# Fitting an antibody to a bacterial endonuclease

How does an antibody grip a surface where positive charges, negative charges and oily side chains sit side by side? This site on a bacterial endonuclease mixes all three across helices, strands and loops. Covering a nonpolar group usually pays, while stripping water from a charge costs energy unless a partner is waiting.

The structures and effects on binding described here are a prediction model's plausible estimates, and none has been measured.

Target: MPFHVYILRSESTNRFYIGQTQDLEERLVYHNANYSKSLRNRGPWHLVYKQGYSTRVEAVRRERQIKSWKDRDMIERLVRASR

Starting antibody Fv: VH: QVQLQQSGAELVKPGASVKLSCKASGYTLTSNLMYWVKQRPGQGLEWIGEINPGSGRTNFNEKFKSKATLTVDKSSSTAYMQLSSLTSEDSAVYYCTRINAFDYWGQGTLVTVSA VL: DIQMTQSPASLSVSVGETVTITCRASENIYGSLAWYQQKQGKSPQLLVYAAKYLADGVPSRFSGSGSGTQYSLKINSLQSEDFGSYYCQHSYLSKYTFGGGTKLEIK

Modelled complex:
Amino acid sequence: MPFHVYILRSESTNRFYIGQTQDLEERLVYHNANYSKSLRNRGPWHLVYKQGYSTRVEAVRRERQIKSWKDRDMIERLVRASR
Amino acid sequence: QVQLQQSGAELVKPGASVKLSCKASGYTLTSNLMYWVKQRPGQGLEWIGEINPGSGRTNFNEKFKSKATLTVDKSSSTAYMQLSSLTSEDSAVYYCTRINAFDYWGQGTLVTVSA
Amino acid sequence: DIQMTQSPASLSVSVGETVTITCRASENIYGSLAWYQQKQGKSPQLLVYAAKYLADGVPSRFSGSGSGTQYSLKINSLQSEDFGSYYCQHSYLSKYTFGGGTKLEIK
């Protein structure tokens, strides 16, 4: 399953970031690369959820669904349930 | 400046319980998860569990689910870990920490379980 | 659960040498790995996060590398203050497992 929906949690802000990708390791590296150099630096980021999909369309659809919740408690429940 | 100040050493008997404290200062306790780590003498580190101080939700290493209870008192900015039914296997230094790149560790609390 | 196999368990080396410590995860952890240093009688201190980024204040003689299941910490030109214990730790999917540790001793 080459496409992933993922959720990162910021150590510095305790906020979530939701995304989708074909290269999860590259994305984790990307999000952490600017930790100390940005006014909006919210790192370090931890990978707390992932889900694989056969197609990008499925991954994008799931990403949008999770973002539409706009509800930290629902995201926390998803993350906890996937452990 | 961020500090995690842990309670003093404990000498306890087998079968008893002990409650360890970790007082946070220099940041808002509810802004980060709090983690607890065990280190037996001359051995490595073991993650015990975590607590979200805002919600009170916990997550445990399965090995410690029946051993440890995590709580928070927001008004005193203090996290607590209670260890129950103590045995010699529980003799260790216990750390509280905010792990990863904002890495702050308490100084550790030594617990000695002795008949 | 993910097992973390750290090697070597101990290492006896001289000041000025280059040291490599390795950590193998039982499955892909996507770079969700940190390295800690613990000096005798002290709390652990973060060296590396996200496999390769140095924590603030860590000297550039330390470097982290690796991907997938294989990760390394390298110490170039070892200094006397570098002796102590080293631990890898994954944070993959909100689980936190430490490696068994590497004791770095002066020869």

Numbering runs sequentially along each chain, not by an antibody scheme. Each trial edits the incumbent, the best design so far.

## The second and third heavy-chain loops and the light-chain face

Problem: What happens with heavy-chain S55Y in CDR-H2, plus light-chain S32V in CDR-L1 and S94M in CDR-L3?

Solution: Predicted binding is far weaker, so the starting design stays. Of the three serines, only light-chain Ser94 makes substantial contact, against target Arg83. With the bulkier replacements, the antibody cannot be placed reliably, so the contacts offer no explanation.

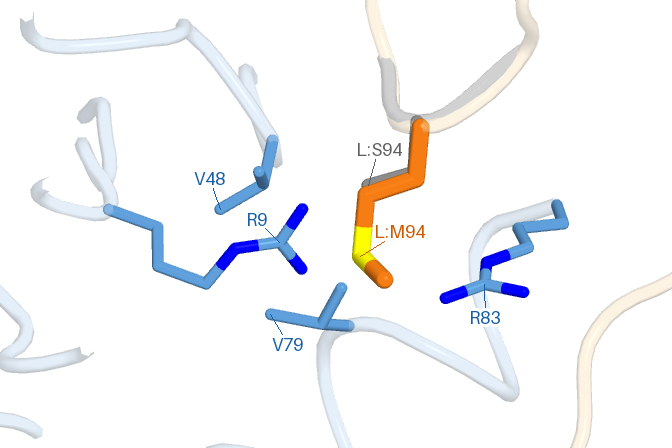
Light-chain S94M near target Val48, Val79 and Arg83, with the old side chain gray, the new one orange and target residues blue. In every panel, a dashed line is a polar contact in that particular model; some don't hold up in repeat predictions, and the text doesn't count them.

Problem: What does heavy-chain N100G do in CDR-H3?

Solution: The variant is predicted to bind more tightly and becomes the incumbent. The asparagine rests on target His46, whereas glycine only brushes target Glu11, Gly43 and Pro44. Light-chain Ser91 now packs against His46 and heavy-chain Leu33 reaches target Asn14, though light-chain Tyr30 leaves target Leu47. A small, flexible residue may let its neighbors settle better.

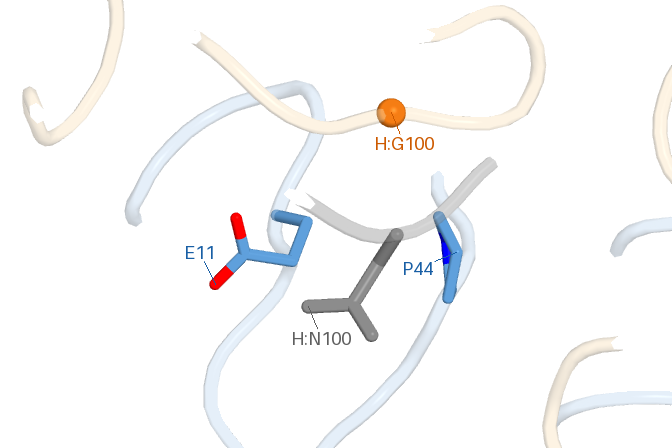
Heavy-chain N100G near target Glu11 and Pro44, with the old binder laid onto the new pose.

## The first loop of each chain

Problem: How do heavy-chain L33Y in CDR-H1 and light-chain Y30F in CDR-L1 fare together?

Solution: Predicted binding is stronger, and both edits carry forward. Heavy-chain Tyr33 keeps the leucine's contacts with target Arg9 and Asn14 and adds a backbone hydrogen bond to Asn14. Heavy-chain Ser31 also bonds to Asn14, and heavy-chain Glu50 forms a salt bridge with Arg9. Light-chain Phe30 covers target Leu24, Glu25 and Lys50 just as tyrosine does. The new bonds cluster around the heavy-chain edit, but neither edit is tested alone here.

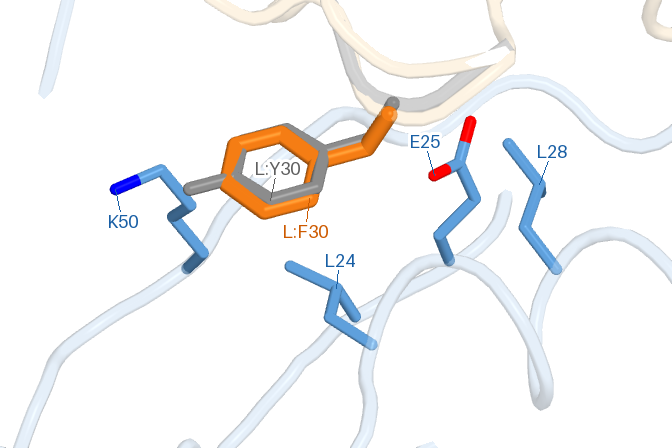
Light-chain Y30F beside target Leu24, Glu25, Leu28 and Lys50.

Problem: What follows from heavy-chain Y35G in CDR-H1 and G100L in CDR-H3, with light-chain F30Y?

Solution: The result is far inferior by the score and is dropped. Heavy-chain Tyr35 hydrogen-bonds to target Arg9 and Glu11, and glycine loses both bonds. Heavy-chain Leu100 only grazes the target, like the glycine it replaces, and light-chain Tyr30 keeps the phenylalanine's partners. Removing a polar partner from two charged residues is a plausible cause, though it is not isolated.

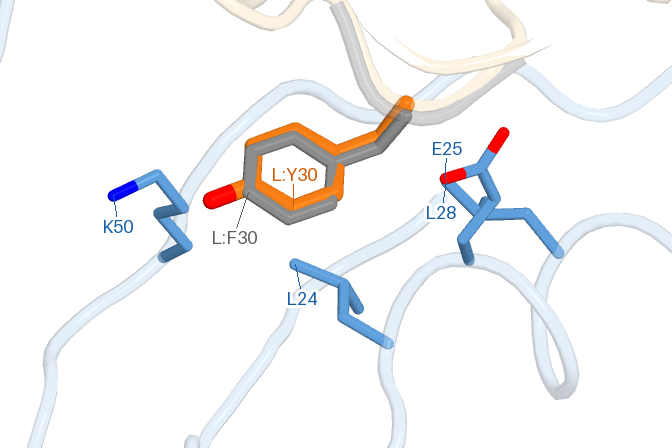
Light-chain F30Y with target Leu24, Glu25, Leu28 and Lys50.

Problem: What is the effect of light-chain G31Y in CDR-L1?

Solution: It is predicted to bind far more weakly, so glycine stays. The glycine's backbone hydrogen bond to target Glu25 gives way to ring contacts with Glu25 and Val29. Some contacts appear elsewhere, but light-chain Tyr49, Tyr53 and Gly68 lose theirs with target Asn32, Val29 and Glu25, respectively. The ring probably wedges the light chain away from this helix.

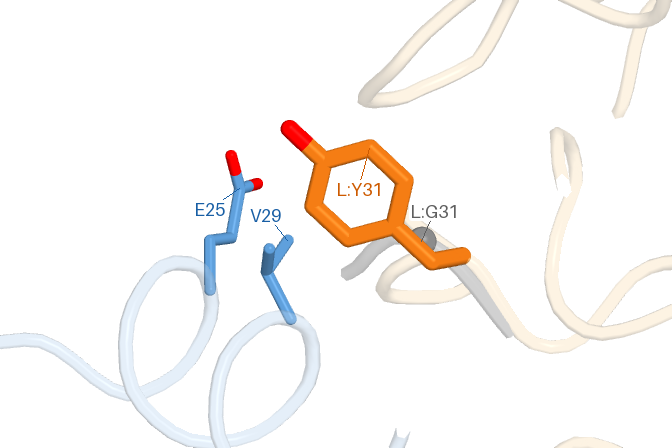
Light-chain G31Y next to target Glu25 and Val29.

Problem: How does the design respond to heavy-chain S31D and Y33R in CDR-H1, with A101R in CDR-H3?

Solution: It is superior by the score, and all three edits join the incumbent. Heavy-chain Arg33 still hydrogen-bonds to target Asn14 and takes over a salt bridge to target Glu76 from heavy-chain Arg57, despite lying near the like charge of target Arg9. Heavy-chain Arg101 rests on target Gly43, which alanine hardly reaches. Heavy-chain Asp31 gives up the serine's bond to Asn14, while heavy-chain Asn52 gains one. Longer polar side chains may suit this region, but the credit belongs to the set.

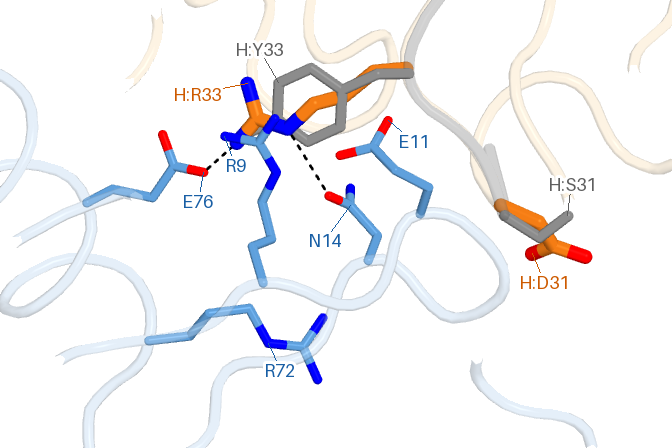
Heavy-chain Y33R and S31D among target Arg9, Glu11, Asn14 and Glu76.

## The target strand and the polar cluster

Problem: What comes of light-chain S32Q in CDR-L1, with Y92F and Y96W in CDR-L3?

Solution: Predicted binding is weaker, and the incumbent stands. Light-chain Gln32 gains a hydrogen bond to the backbone of target Leu47, and light-chain Phe92 retains contact with target Leu47 and Lys50. However, light-chain Trp96 loses the tyrosine's hydrogen bond to target Arg9. Tryptophan has no hydroxyl to accept a bond from arginine, which may outweigh the gain.

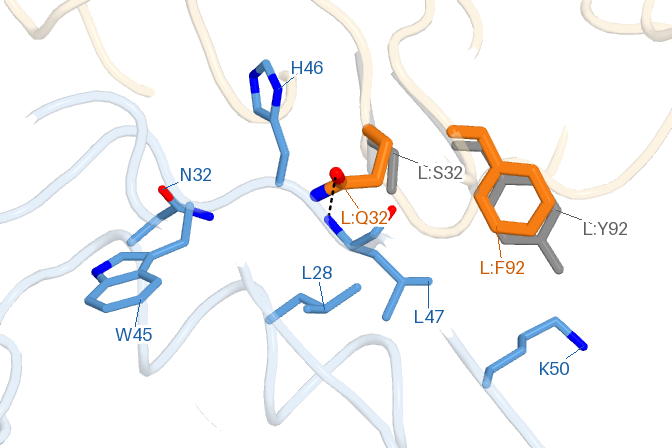
Light-chain S32Q and Y92F near target His46, Leu47 and Lys50.

Problem: What does light-chain Y92L do on its own?

Solution: Predicted binding is about the same, so tyrosine remains. Leucine keeps target Leu47 but releases target Lys50, which light-chain Phe30 picks up. Light-chain Gly31 loses its bond to target Glu25 without evident cost. A nonpolar side chain seems sufficient here, even without a ring.

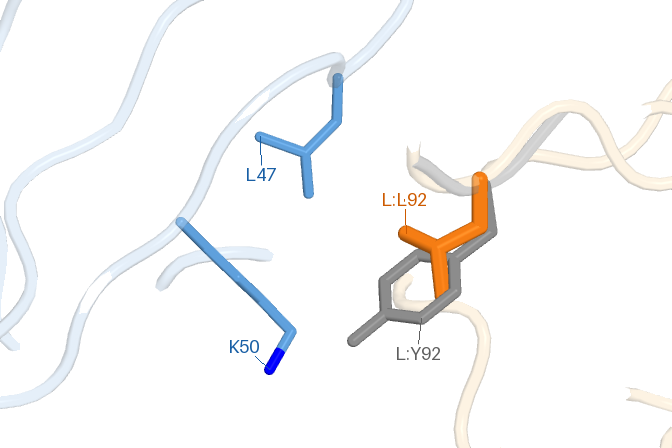
Light-chain Y92L beside target Leu47 and Lys50.

Problem: How does heavy-chain R33N in CDR-H1 compare?

Solution: It is level by the score, and arginine stays. Asparagine keeps the hydrogen bond to target Asn14 but loses both the salt bridge to target Glu76 and the close approach to target Arg9. The lost attraction and the relieved repulsion may roughly cancel.

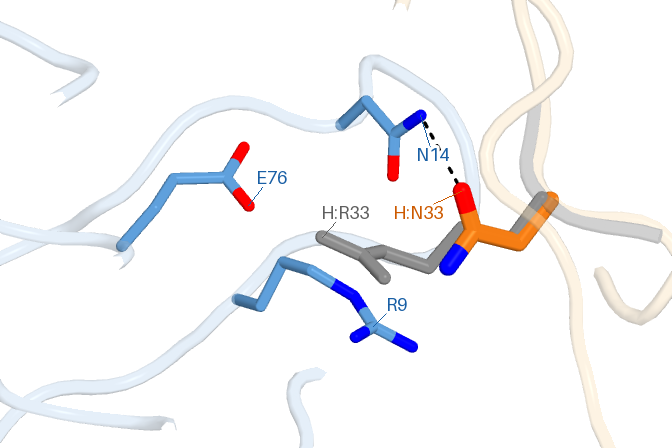
Heavy-chain R33N with target Arg9, Asn14 and Glu76.

Problem: What about heavy-chain Y35F, combined with light-chain Y49T in the framework and L93R in CDR-L3?

Solution: This variant is predicted to bind far more weakly and is set aside. In the incumbent, heavy-chain Tyr35 bonds to target Arg9 and Glu11, light-chain Tyr49 lies on target Asn32 and Pro44, and light-chain Leu93 runs along the target strand from Leu47 to Lys50. The variant has no dependable modelled position, so the missing hydroxyl, the missing ring and the added charge all remain suspects.

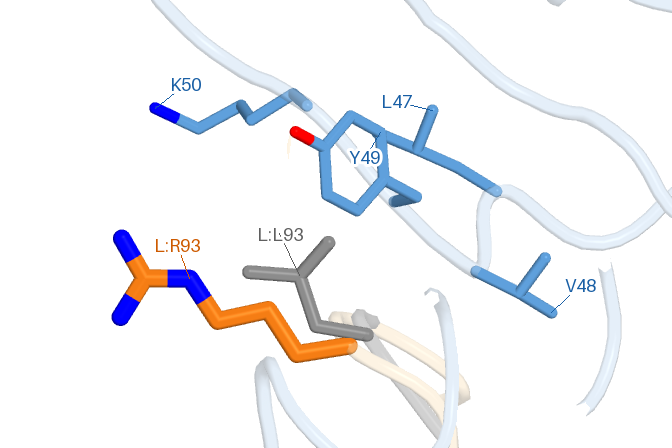
Light-chain L93R near target Leu47, Val48, Tyr49 and Lys50, with the variant laid onto the earlier design's pose.

## The light-chain loops along helix and strand

Problem: What changes with light-chain Y53F in CDR-L2?

Solution: Predicted binding is stronger, making this the incumbent. The tyrosine's hydrogen bond to the backbone of target Val29 becomes a packing contact, while the ring stays on target Asn32 and Ala33. Light-chain Lys52 also settles against Val29. This part of the helix appears to reward nonpolar cover more than a hydroxyl that must shed water to bond.

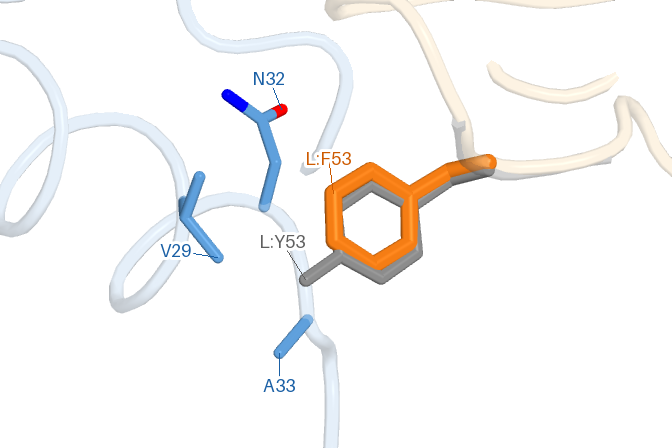
Light-chain Y53F by target Val29, Asn32 and Ala33.

Problem: How do the adjacent light-chain edits Y92N and L93F fare in CDR-L3?

Solution: The pair is far inferior by the score and is not kept. Light-chain Asn92 touches target Leu47 but loses Lys50. Light-chain Phe93 preserves the backbone bond to Leu47 and widens its packing from target Val48 and Tyr49 to include Leu47 and Lys50. These contacts do not explain so large a drop, though a polar amide against leucine or a crowded ring could contribute.

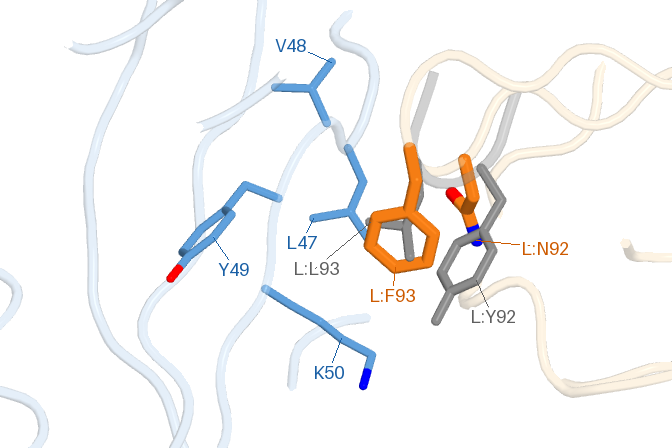
Light-chain L93F and Y92N along target Leu47, Val48, Tyr49 and Lys50.

Problem: What does light-chain F30Y do alone?

Solution: Predicted binding is essentially unchanged, and phenylalanine stays. Both rings cover target Leu24 and Glu25, with tyrosine also reaching Lys50. The hydroxyl seems to matter little, which suggests that the heavy-chain edits drive the two earlier trials involving this position.

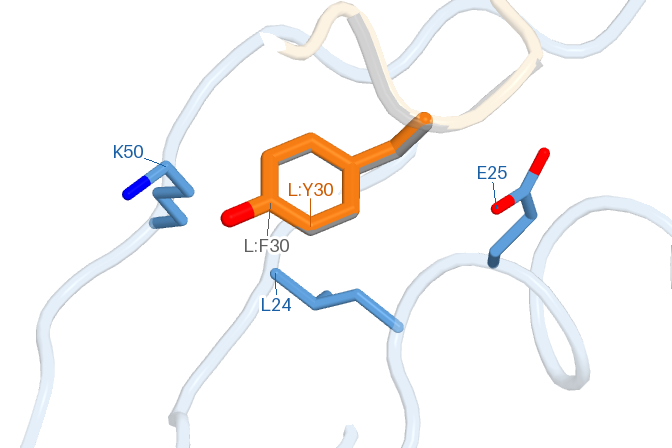
Light-chain F30Y near target Leu24, Glu25 and Lys50.

Problem: What results from light-chain L93M and Y96S in CDR-L3?

Solution: The variant is predicted to bind more weakly, leaving the incumbent in place. Methionine keeps the leucine's strand contacts and adds target Lys50, but serine loses the tyrosine's hydrogen bond to target Arg9. Both trials that replace light-chain Tyr96 lose this bond and fall behind, suggesting that it matters, although neither isolates it.

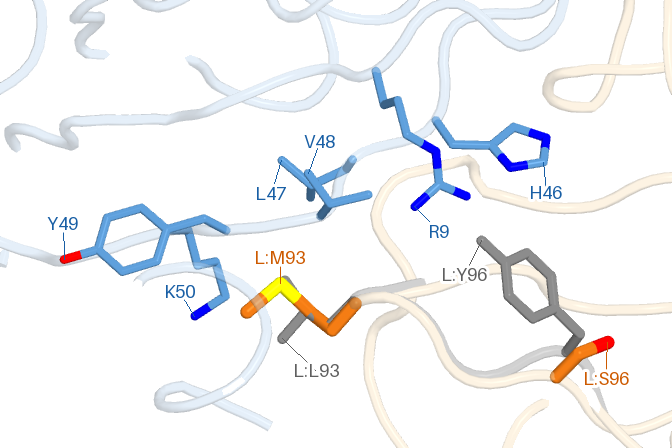
Light-chain L93M and Y96S with target Arg9 and His46 through Lys50.

## The third heavy-chain loop and second light-chain loop

Problem: What happens with heavy-chain G100N in the current background?

Solution: Predicted binding is weaker, so glycine is retained. Glycine only skims target Pro44, while asparagine rests on target Ser12, and neighboring heavy-chain Ile99 loses contact with target Glu11. The swap now favors glycine in both directions, perhaps because asparagine disturbs how the loop sits.

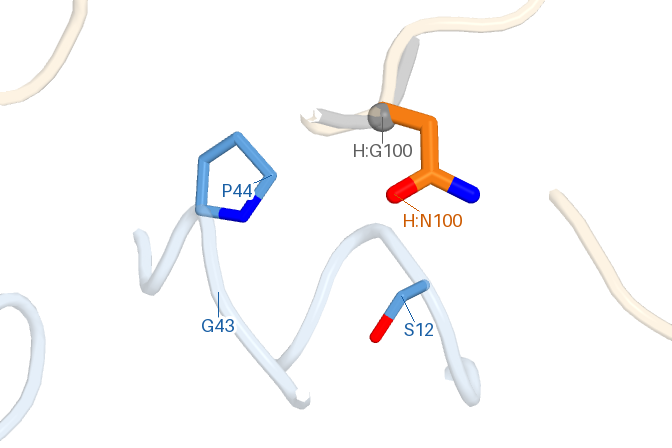
Heavy-chain G100N near target Ser12, Gly43 and Pro44.

Problem: How does light-chain K52P in CDR-L2 compare?

Solution: It is inferior by the score, and lysine stays. Proline loses the lysine's contact with target Val29, and light-chain Leu93 slips off target Val48. Proline's short reach or its constrained backbone could be responsible.

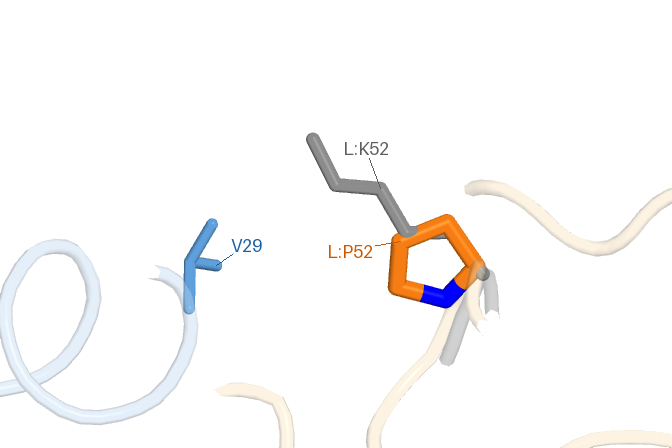
Light-chain K52P with target Val29.

## The whole interface

The best design carries heavy-chain S31D, L33R, N100G and A101R, with light-chain Y30F and Y53F. It is predicted to bind far more tightly than the start, through a confidently modelled interface.

Final design: VH: QVQLQQSGAELVKPGASVKLSCKASGYTLTDNRMYWVKQRPGQGLEWIGEINPGSGRTNFNEKFKSKATLTVDKSSSTAYMQLSSLTSEDSAVYYCTRIGRFDYWGQGTLVTVSA VL: DIQMTQSPASLSVSVGETVTITCRASENIFGSLAWYQQKQGKSPQLLVYAAKFLADGVPSRFSGSGSGTQYSLKINSLQSEDFGSYYCQHSYLSKYTFGGGTKLEIK

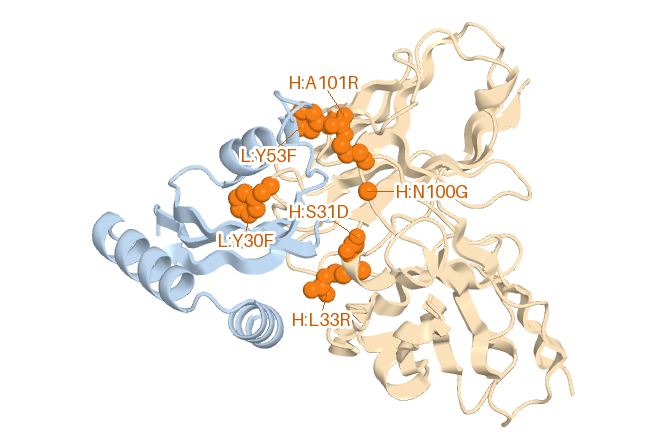
The final complex, with the target pale blue, the binder pale orange and side chains that differ from the start as orange spheres.

Around target Arg9, Glu11 and Asn14, the predictions favor polar partners: tyrosines at heavy-chain 35 and light-chain 96, alongside heavy-chain Glu50. The case for those tyrosines rests on their contacts and on combined edits. Heavy-chain 33 suits a residue that hydrogen-bonds to Asn14, with arginine and asparagine about equal.

Along the target's helix and strand, the predictions favor nonpolar cover from the light chain: phenylalanine at 53, phenylalanine or tyrosine at 30, and tyrosine or leucine at 92. Light-chain Leu93 pairs its backbone with target Leu47, and no variant replacing it comes out ahead.

The predictions also favor leaving room, with glycine at heavy-chain 100 and light-chain 31. They argue against a bulky ring at light-chain 31, asparagine at heavy-chain 100, proline at light-chain 52, and combinations that remove the tyrosine hydroxyls facing target Arg9.